Student: One asparagine in a helix of this target catches my eye, because two separate loops of the binder reach it. The target is a flavodoxin-family protein from the TACK group of archaea, and the binder is a nanobody. Here are the sequences we start from.
Target: MKILIVYYSRSGMNEKLAKVLQENLGCEMEKIEEFEDRRGMLGFIKSGMQSVLKKRTEIKPTKYDPAYYDIVIVVSPIWAGFIPPPMRTYLYNFREKFRRLAYASVSYSGYGNSKVLSDLEHLILKKVESHLLLKENEVKSSLYHDKVGYFLENLKKLE
Starting binder: EVQLVESGGGLVQPGGSLRLSCAASGFEIGLFFMSWVRQAPGKGLEWVSYIGITRGSINYADSVKGRFTISRDNSKNTLYLQMNSLRAEDTASYYCARRNFFSGTASVWGQGTLVTVSS

Computed backbone of the complex, before any changes:
Amino acid sequence: MKILIVYYSRSGMNEKLAKVLQENLGCEMEKIEEFEDRRGMLGFIKSGMQSVLKKRTEIKPTKYDPAYYDIVIVVSPIWAGFIPPPMRTYLYNFREKFRRLAYASVSYSGYGNSKVLSDLEHLILKKVESHLLLKENEVKSSLYHDKVGYFLENLKKLE
Amino acid sequence: EVQLVESGGGLVQPGGSLRLSCAASGFEIGLFFMSWVRQAPGKGLEWVSYIGITRGSINYADSVKGRFTISRDNSKNTLYLQMNSLRAEDTASYYCARRNFFSGTASVWGQGTLVTVSS
């Protein structure tokens, strides 16, 4: 089974999660990079507003074509219950090329976990095969290790 | 930098016990499939035990079942092998390894620690 990880991260928490998954899976990984300045209070407000409005913001060119992979694992934060704008651009641009898709995220409070899966599925018009939804406080505990383990086991069952 | 360092090997009499340790750095040990592998003098590698990410993902080679116990302490980032009722055939260099979840191949190895079981 050929796997691609595609991630977007601001604080580094979702980058850390993406790297753990990559090291367990031995797969290729794509970083989504954007041009937007999201620093400070104005950046925080812009990020929430753009996410609620389902905006797609410009991203830098990507290296890997998702059509060549059996499953793509999308790793991103959840902003105001929605996929962040740079990841939304990627998903929209390649929405007809995904075979199967899984979603993983570290969010601050778990707010919007149920909404984000629906947002993602409506965007790509496919079911998400598996998901891993973590809170930041769980990452600081050994309890999140089992969640990572079960996610990896579920991916292996798709073989 | 990702590293595994084994310790706790030595000389022990048949029937004795040893506890091996494998200290991990550069990654969280509880997020990975981990194993003990041994190599007896003049022999190939022999799988001993593994511990997966989820609880209940512990397995042993038939030759060591009931005598050896694999465990980890995530707060110390350390893997253990408790070896009881040691036999001469347990004489080997013992290695810990981090394994790729999908392929099962070792991605990171320690340097090994020698266990000698002899009168």
């Amino acid at each position: 089974m050929k796997i691609l990880i595609v991630y977007y991260s601001r604080s580094g928490m979702n980058e850390k999660l993406a790297k753990v998954l990559q090291e367990n899976l031995g797969c290729e990984m794509e970083k989504i990079e954007e041009f937007e300045d999201r620093r400070g209070m104005l950046g925080f407000i812009k990020s929430g507003m753009q996410s609620v409005l389902k905006k797609r913001t410009e991203i830098k060119p990507t290296k890997y074509d998702p059509a060549y992979y059996d499953i793509v694992i999308v790793v991103s934060p959840i902003w105001a219950g929605f996929i962040p704008p740079p990841m939304r651009t990627y998903l929209y641009n390649f929405r007809e090329k995904f075979r199967r898709l899984a979603y993983a995220s570290v969010s601050y409070s778990g707010y919007g976990n149920s909404k984000v899966l629906s947002d993602l599925e409506h965007l790509i018009l496919k079911k998400v095969e598996s998901h891993l939804l973590l809170k930041e406080n769980e990452v600081k505990s050994s309890l999140y290790h089992d969640k990572v383990g079960y996610f990896l086991e579920n991916l292996k069952k798709l073989e | 930098e990702v590293q595994l360092v084994e310790s706790g090997g030595g000389l022990v009499q048949p029937g004795g016990s040893l506890r091996l340790s494998c200290a991990a750095s550069g990654f969280e040990i509880g997020l990975f499939f981990m194993s003990w592998v041994r190599q007896a003098p003049g022999k190939g590698l022999e799988w001993v035990s593994y511990i997966g990410i989820t609880r209940g993902s512990i397995n042993y080679a038939d030759s060591v079942k009931g005598r050896f116990t694999i465990s980890r302490d995530n707060s110390k980032n350390t893997l253990y092998l408790q070896m009881n009722s040691l036999r001469a055939e347990d004489t080997a260099s013992y290695y810990c390894a981090r394994r790729n979840f999908f392929s099962g191949t070792a991605s990171v190895w320690g340097q090994g620690t020698l266990v000698t079981v002899s009168s």
Which asparagine is it, and what surrounds it?

Tutor: It is the target's N24, counting straight along the chain, as we do for the binder too. The binder's first loop (CDR1) meets it through L31 and F32, and its third loop (CDR3) through F101. Nearby, the target offers charged residues (K16, E23, E153, K156), greasy ones (V20, L25, L152) and a stretch from Y144 to Y150 that faces CDR1 and CDR2. Keep in mind that the structures and binding effects here are all computed, not measured, and may be wrong.

Student: First variant: L31V with R98H. In CDR1, L31 packs against the target's V20, Y144, H145 and V148, and its backbone hydrogen-bonds to N24. In CDR3, R98 forms a salt bridge with E23. Rate the pair: helps, hurts, or neutral?

Tutor: Hurts, and by a large margin, in the predictions. The starting design stays the best so far. The model can't settle where V31 or H98 sits, so there are no new contacts to read. Histidine carries much less positive charge than arginine, which may weaken the pairing with E23, but the two changes can't be separated.

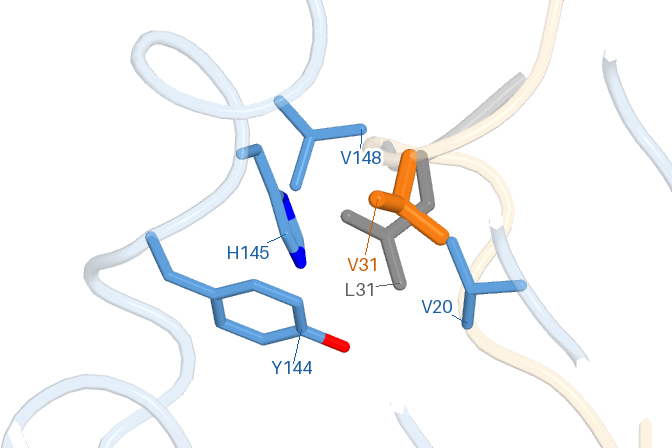
L31V in CDR1, with the old side chain in gray, the new one in orange and the target's V20, Y144, H145 and V148 in blue. In every panel, a dashed line is a polar contact in that particular model; a bond that most other predictions lack is treated as absent in the text.

Student: Now L31G alone, which strips off that whole side chain. True or false: this variant binds the target less tightly than the best design so far?

Tutor: False; binding is predicted to be roughly equal, so the change isn't carried forward. G31 keeps the backbone hydrogen bond to N24 but loses the packing. Meanwhile E28 and I53 now pack against H145, and the side chain of N100 hydrogen-bonds to L25's backbone. Those gains may offset the loss.

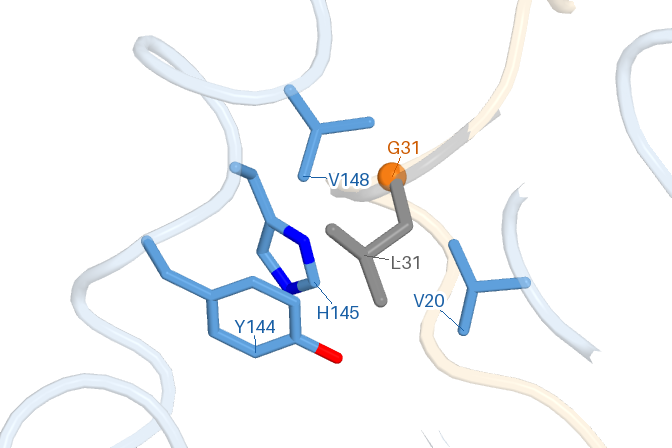
L31G in CDR1, beside the target's V20, Y144, H145 and V148.

Student: Next, three changes together: I53R, R55Q and F101W. In CDR2, I53 packs on the target's G149 and R55 just grazes D146. F101 shares a backbone-to-backbone hydrogen bond with N24 and packs on N24, L152, E153 and K156. Does this set reduce the binder's affinity for the target?

Tutor: Yes, predicted affinity drops sharply, and the best design so far is unchanged. Yet R53 still touches G149 and W101 keeps every contact F101 had. Only Q55 loses its faint touch. The contacts don't explain so large a fall, and no single change can be blamed.

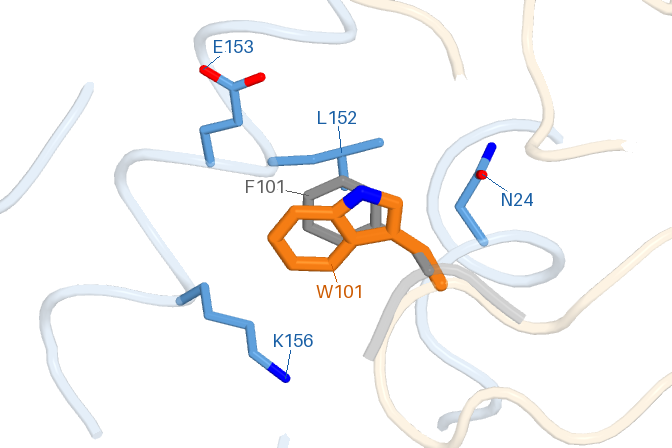
F101W in CDR3, beside the target's N24, L152, E153 and K156.

Student: What about F101Y by itself, at that same CDR3 position? Helps, hurts, or neutral?

Tutor: Neutral, by prediction, so F101 stays. Y101 keeps the backbone hydrogen bond and the packing on N24, L152 and E153, losing only K156. Tyrosine is still a flat aromatic ring of similar size, which probably explains the tie.

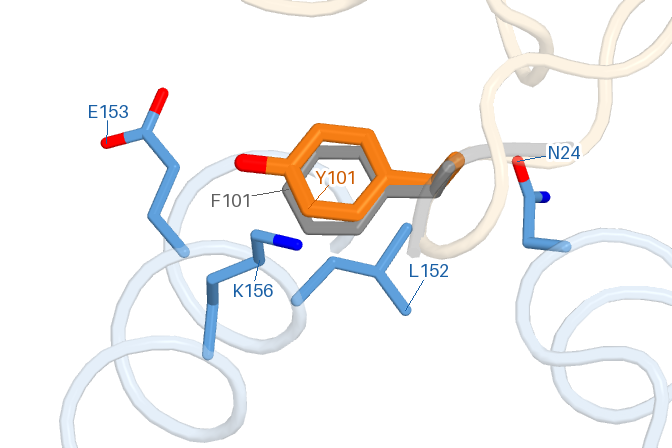
F101Y in CDR3, beside the target's N24, L152, E153 and K156.

Student: Then F102L with T105R. F102, also in CDR3, packs on the target's M1, I3, L25, L155 and K156, while T105 has no steady contact. True or false: this variant binds less tightly than the best design so far?

Tutor: False; it is predicted to bind more tightly, and both changes carry forward. L102 touches fewer residues, just M1, L25 and K156, and R105 still touches nothing steadily. N100's side chain gains a hydrogen bond to L25's backbone. A smaller greasy side chain may suit this patch, but the two changes came together, so the credit is shared.

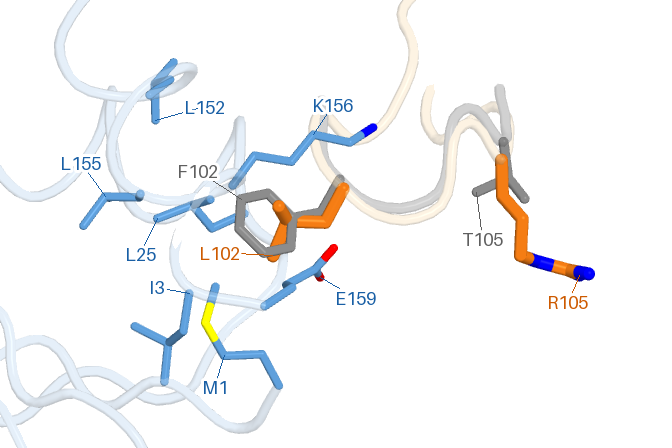
F102L and T105R in CDR3, beside the target's M1, I3, L25, L152, L155, K156 and E159.

Student: With L102 and R105 in place, F101Y comes up again. F101 still has its backbone hydrogen bond with N24 and its packing on N24, L152, E153 and K156. Does the change reduce affinity this time?

Tutor: No, predicted affinity holds about steady, and F101 stays once more. Y101 keeps all those contacts, and its side chain adds a hydrogen bond to E153's backbone. L102, though, loses M1. The gain and the loss may cancel out.

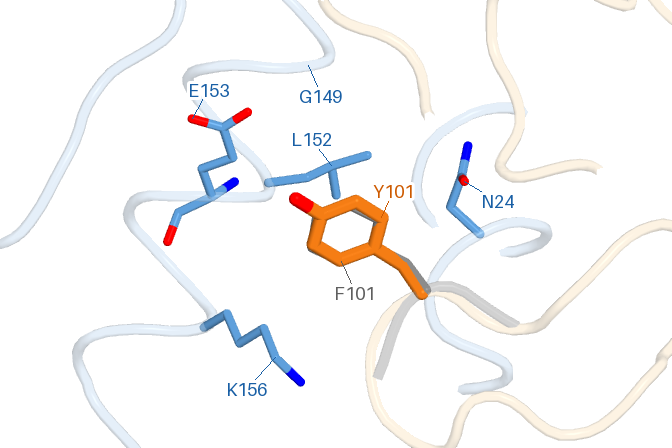
F101Y in CDR3, beside the target's N24, G149, L152, E153 and K156.

Student: Now I53H with F101G. I53 packs on G149, and F101 has the contacts we've just covered. Helps, hurts, or neutral?

Tutor: Hurts, badly, according to the predictions, and neither change is kept. H53 actually gains, with a hydrogen bond to N24 and packing on both G149 and L152. E28 also picks up S142 and Y144. But G101 keeps only the backbone hydrogen bond, N100 loses its bond to L25's backbone, and L102 loses M1. Glycine has no ring to cover L152, which is a likely part of the cause, though this pair doesn't prove it.

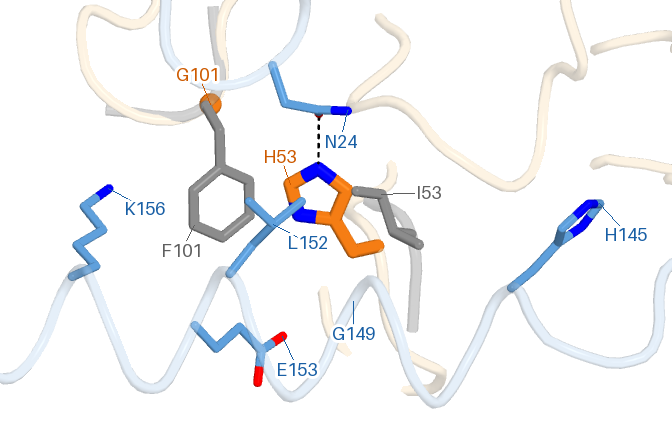
I53H in CDR2 and F101G in CDR3, beside the target's N24, H145, G149, L152, E153 and K156.

Student: A single change next: N100Y in CDR3. N100's side chain hydrogen-bonds to the backbone of L25. True or false: the variant binds less tightly than the best design so far?

Tutor: False; tighter binding is predicted, and Y100 is carried forward. The hydrogen bond goes, and so does L102's contact with M1, but Y100 packs on E23 and G26. The change stands alone, so the gain belongs to it. A large aromatic side chain can cover more surface than asparagine, which is the probable reason.

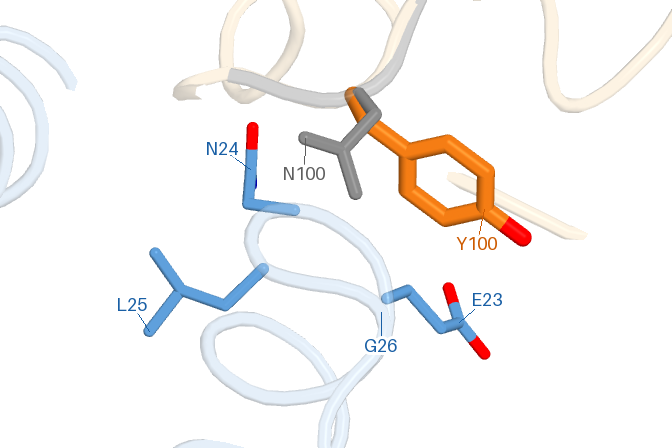
N100Y in CDR3, beside the target's E23, N24, L25 and G26.

Student: Let's go back to CDR1 for F32W. F32 packs on E23 and N24. Does a bigger ring there reduce affinity?

Tutor: Yes, by a wide margin in the predictions, so F32 stays. W32 still packs on E23 and N24, but R98 loses its salt bridge with E23. Tryptophan's extra bulk may disturb that neighbouring pair.

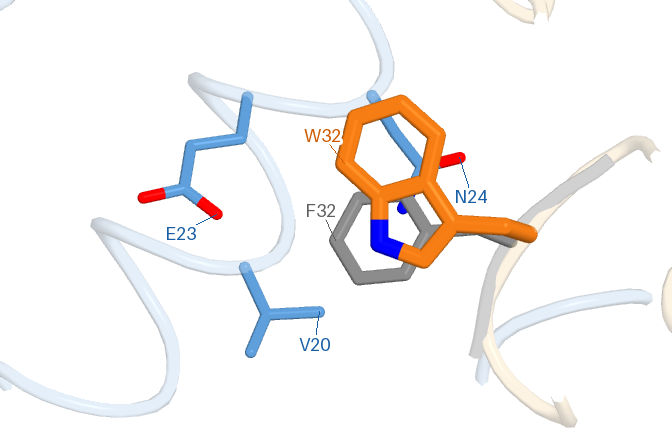
F32W in CDR1, beside the target's V20, E23 and N24.

Student: Three changes: T54P, R99L and F101Y. In CDR2, T54 packs on G149 and Y150 and hydrogen-bonds to E153. R99 touches nothing steadily, and F101 is as before. Helps, hurts, or neutral?

Tutor: Neutral, as far as the predictions go, and none of the three is kept. P54 gives up the hydrogen bond to E153 but adds packing on D146. L99 is still idle, and Y101 adds a hydrogen bond to E153's backbone. R55 now packs on Y150 and hydrogen-bonds to both Y150 and, through its own backbone, D146. Gains and losses may balance.

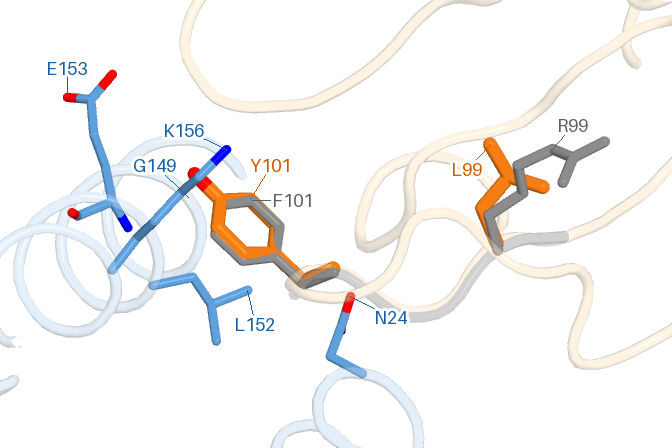
F101Y and R99L in CDR3, beside the target's N24, G149, L152, E153 and K156.

Student: Now E28Y, L31Y and L102K. E28 has a salt bridge with K16 and hydrogen bonds to Y144 and H145. L31 packs on V20, Y144, H145 and V148, with its backbone bonded to N24. L102 packs on L25 and K156. True or false: this one binds less tightly than the best design so far?

Tutor: True, it is expected to bind far less tightly, and the best design so far stands. None of the three new side chains has a position the model trusts. E28Y removes the negative charge facing K16, and L102K sets a positive charge near K156. Either could contribute, but the set can't be untangled.

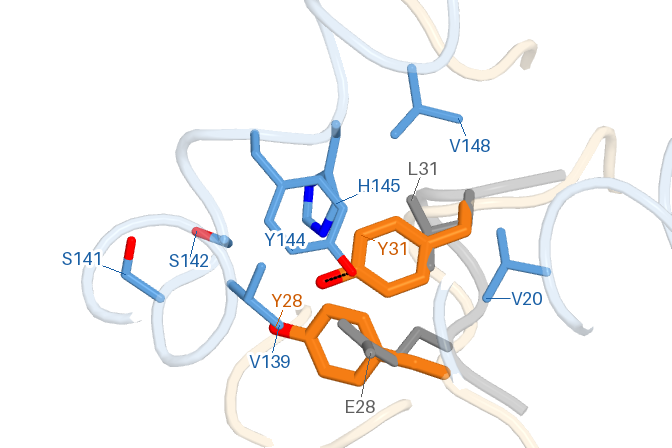
E28Y and L31Y in CDR1, beside the target's V20, V139, S141, S142, Y144, H145 and V148.

Student: Next, F32R with R98V. F32 packs on E23 and N24, and R98 holds its salt bridge with E23. Does moving the arginine like this reduce affinity?

Tutor: Yes, affinity is predicted to fall, and both changes are dropped. R32 packs on E23 and N24, and its side chain hydrogen-bonds to E23's backbone, but V98 has no steady contact. Uncharged valine can't replace the salt bridge, which probably matters, although F32 was lost as well.

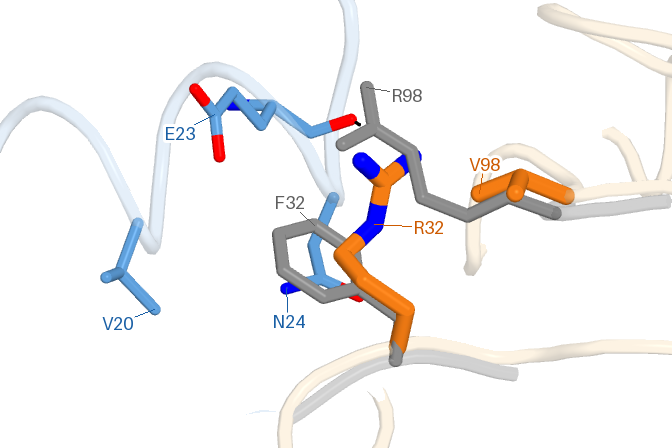
F32R in CDR1 and R98V in CDR3, beside the target's V20, E23 and N24.

Student: Then F33G, T54P and I58T. F33 merely grazes N24, and I58 has no steady contact. T54 packs on G149 and Y150 and hydrogen-bonds to E153. Helps, hurts, or neutral?

Tutor: Helps, the predictions say, and all three carry forward. G33 and T58 make no steady contact. P54 loses the hydrogen bond but packs on D146, G149, Y150 and E153. Around it, E28 packs on Y144, while R55 packs on Y150 and its backbone hydrogen-bonds to D146. The broader CDR2 contact may help, but the credit belongs to the set.

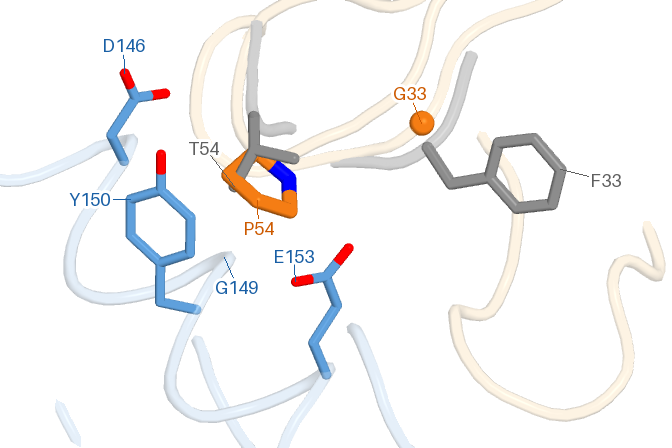
F33G in CDR1 and T54P in CDR2, beside the target's D146, G149, Y150 and E153.

Student: Now F32L, Y100F and L102I. F32 packs on E23 and N24, Y100 on E23 and G26, and L102 on L25 and K156. True or false: the variant binds less tightly than the best design so far?

Tutor: True, and the predicted loss is large, so nothing carries over. The model is unsure where any of the new side chains goes. With no contacts to compare, the cause stays open.

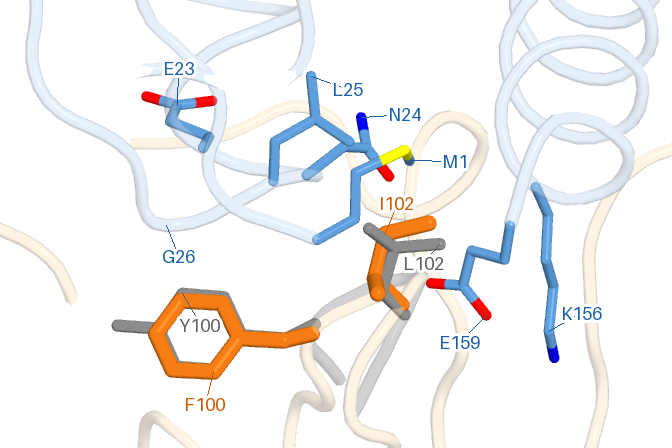
Y100F and L102I in CDR3, beside the target's M1, E23, N24, L25, G26, K156 and E159.

Student: Y100D on its own, then. Y100 packs on E23 and G26. Does an acid here reduce affinity?

Tutor: Yes, affinity is predicted to decrease, and Y100 stays. D100 only brushes E23 and N24, even though the backbones of F101 and L102 both gain hydrogen bonds to N24. Aspartate loses the aromatic ring and brings a negative charge close to E23's, a likely mismatch.

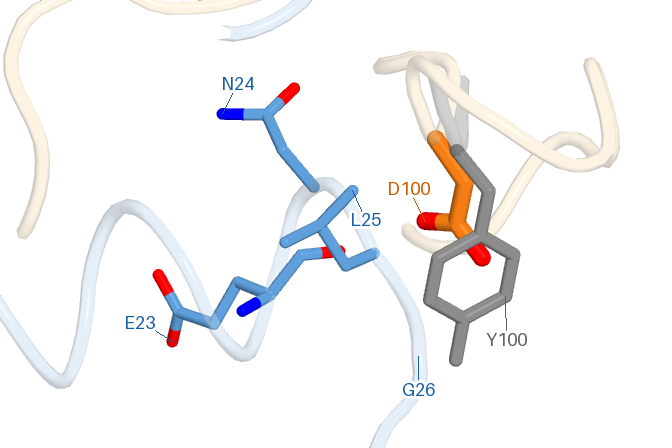
Y100D in CDR3, beside the target's E23, N24, L25 and G26.

Student: And G30T, I53M and Y100F together? G30 just grazes H145, I53 packs on G149, and Y100 packs on E23 and G26. Helps, hurts, or neutral?

Tutor: Hurts, in the predictions, and the best design so far is kept. T30 packs on H145 and hydrogen-bonds to it, and M53 still packs on G149. F100, however, touches only G26. E28 loses S142 and Y144, and R55 loses a salt bridge with E153. Those losses fit the drop, but no one change can be singled out.

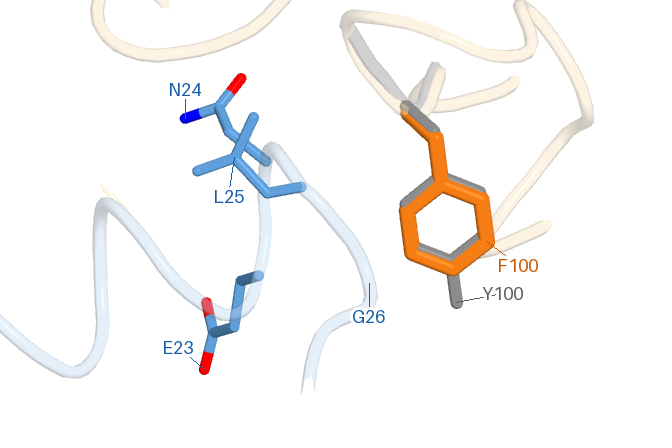
Y100F in CDR3, beside the target's E23, N24, L25 and G26.

Student: So which design comes out on top?

Tutor: The one carrying F33G, T54P, I58T, N100Y, F102L and T105R, predicted to bind far better than the start.
Final binder: EVQLVESGGGLVQPGGSLRLSCAASGFEIGLFGMSWVRQAPGKGLEWVSYIGIPRGSTNYADSVKGRFTISRDNSKNTLYLQMNSLRAEDTASYYCARRYFLSGRASVWGQGTLVTVSS

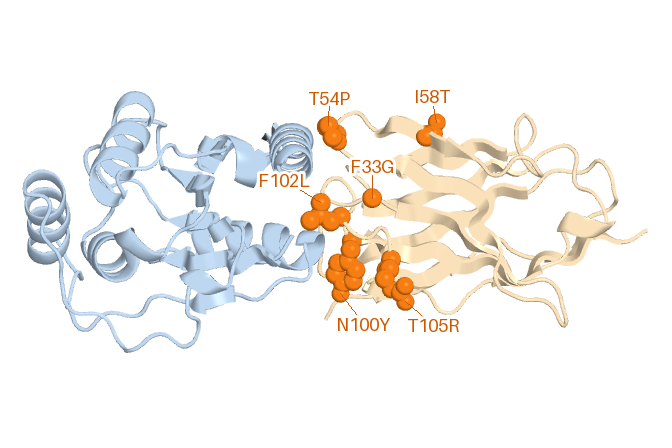
The whole final complex, with the target in pale blue, the binder in pale orange and the side chains that differ from the start as orange spheres.

Student: What does this target want from a binder, then?

Tutor: The predictions favor aromatic side chains in CDR3 around N24. At 100, tyrosine beats asparagine and aspartate in single changes. At 101, phenylalanine and tyrosine score alike, while glycine and tryptophan appear only in sets that fall. At 102, a mid-sized greasy leucine looks good, though it arrived with T105R; lysine and isoleucine there both sit in losing sets.

Charge should answer charge: an arginine at 98 for E23, and an acid at 28 for K16. Every set that removes either one loses, but neither was tested alone. In CDR1, keep phenylalanine at 32, since tryptophan alone costs a lot. L31's side chain seems less critical, because glycine alone roughly ties. In CDR2, isoleucine at 53 is the safe choice, as its replacements all sit in losing sets, and proline at 54 is at least tolerated. Above all, avoid a negative charge at 100, beside E23, and extra bulk at 32.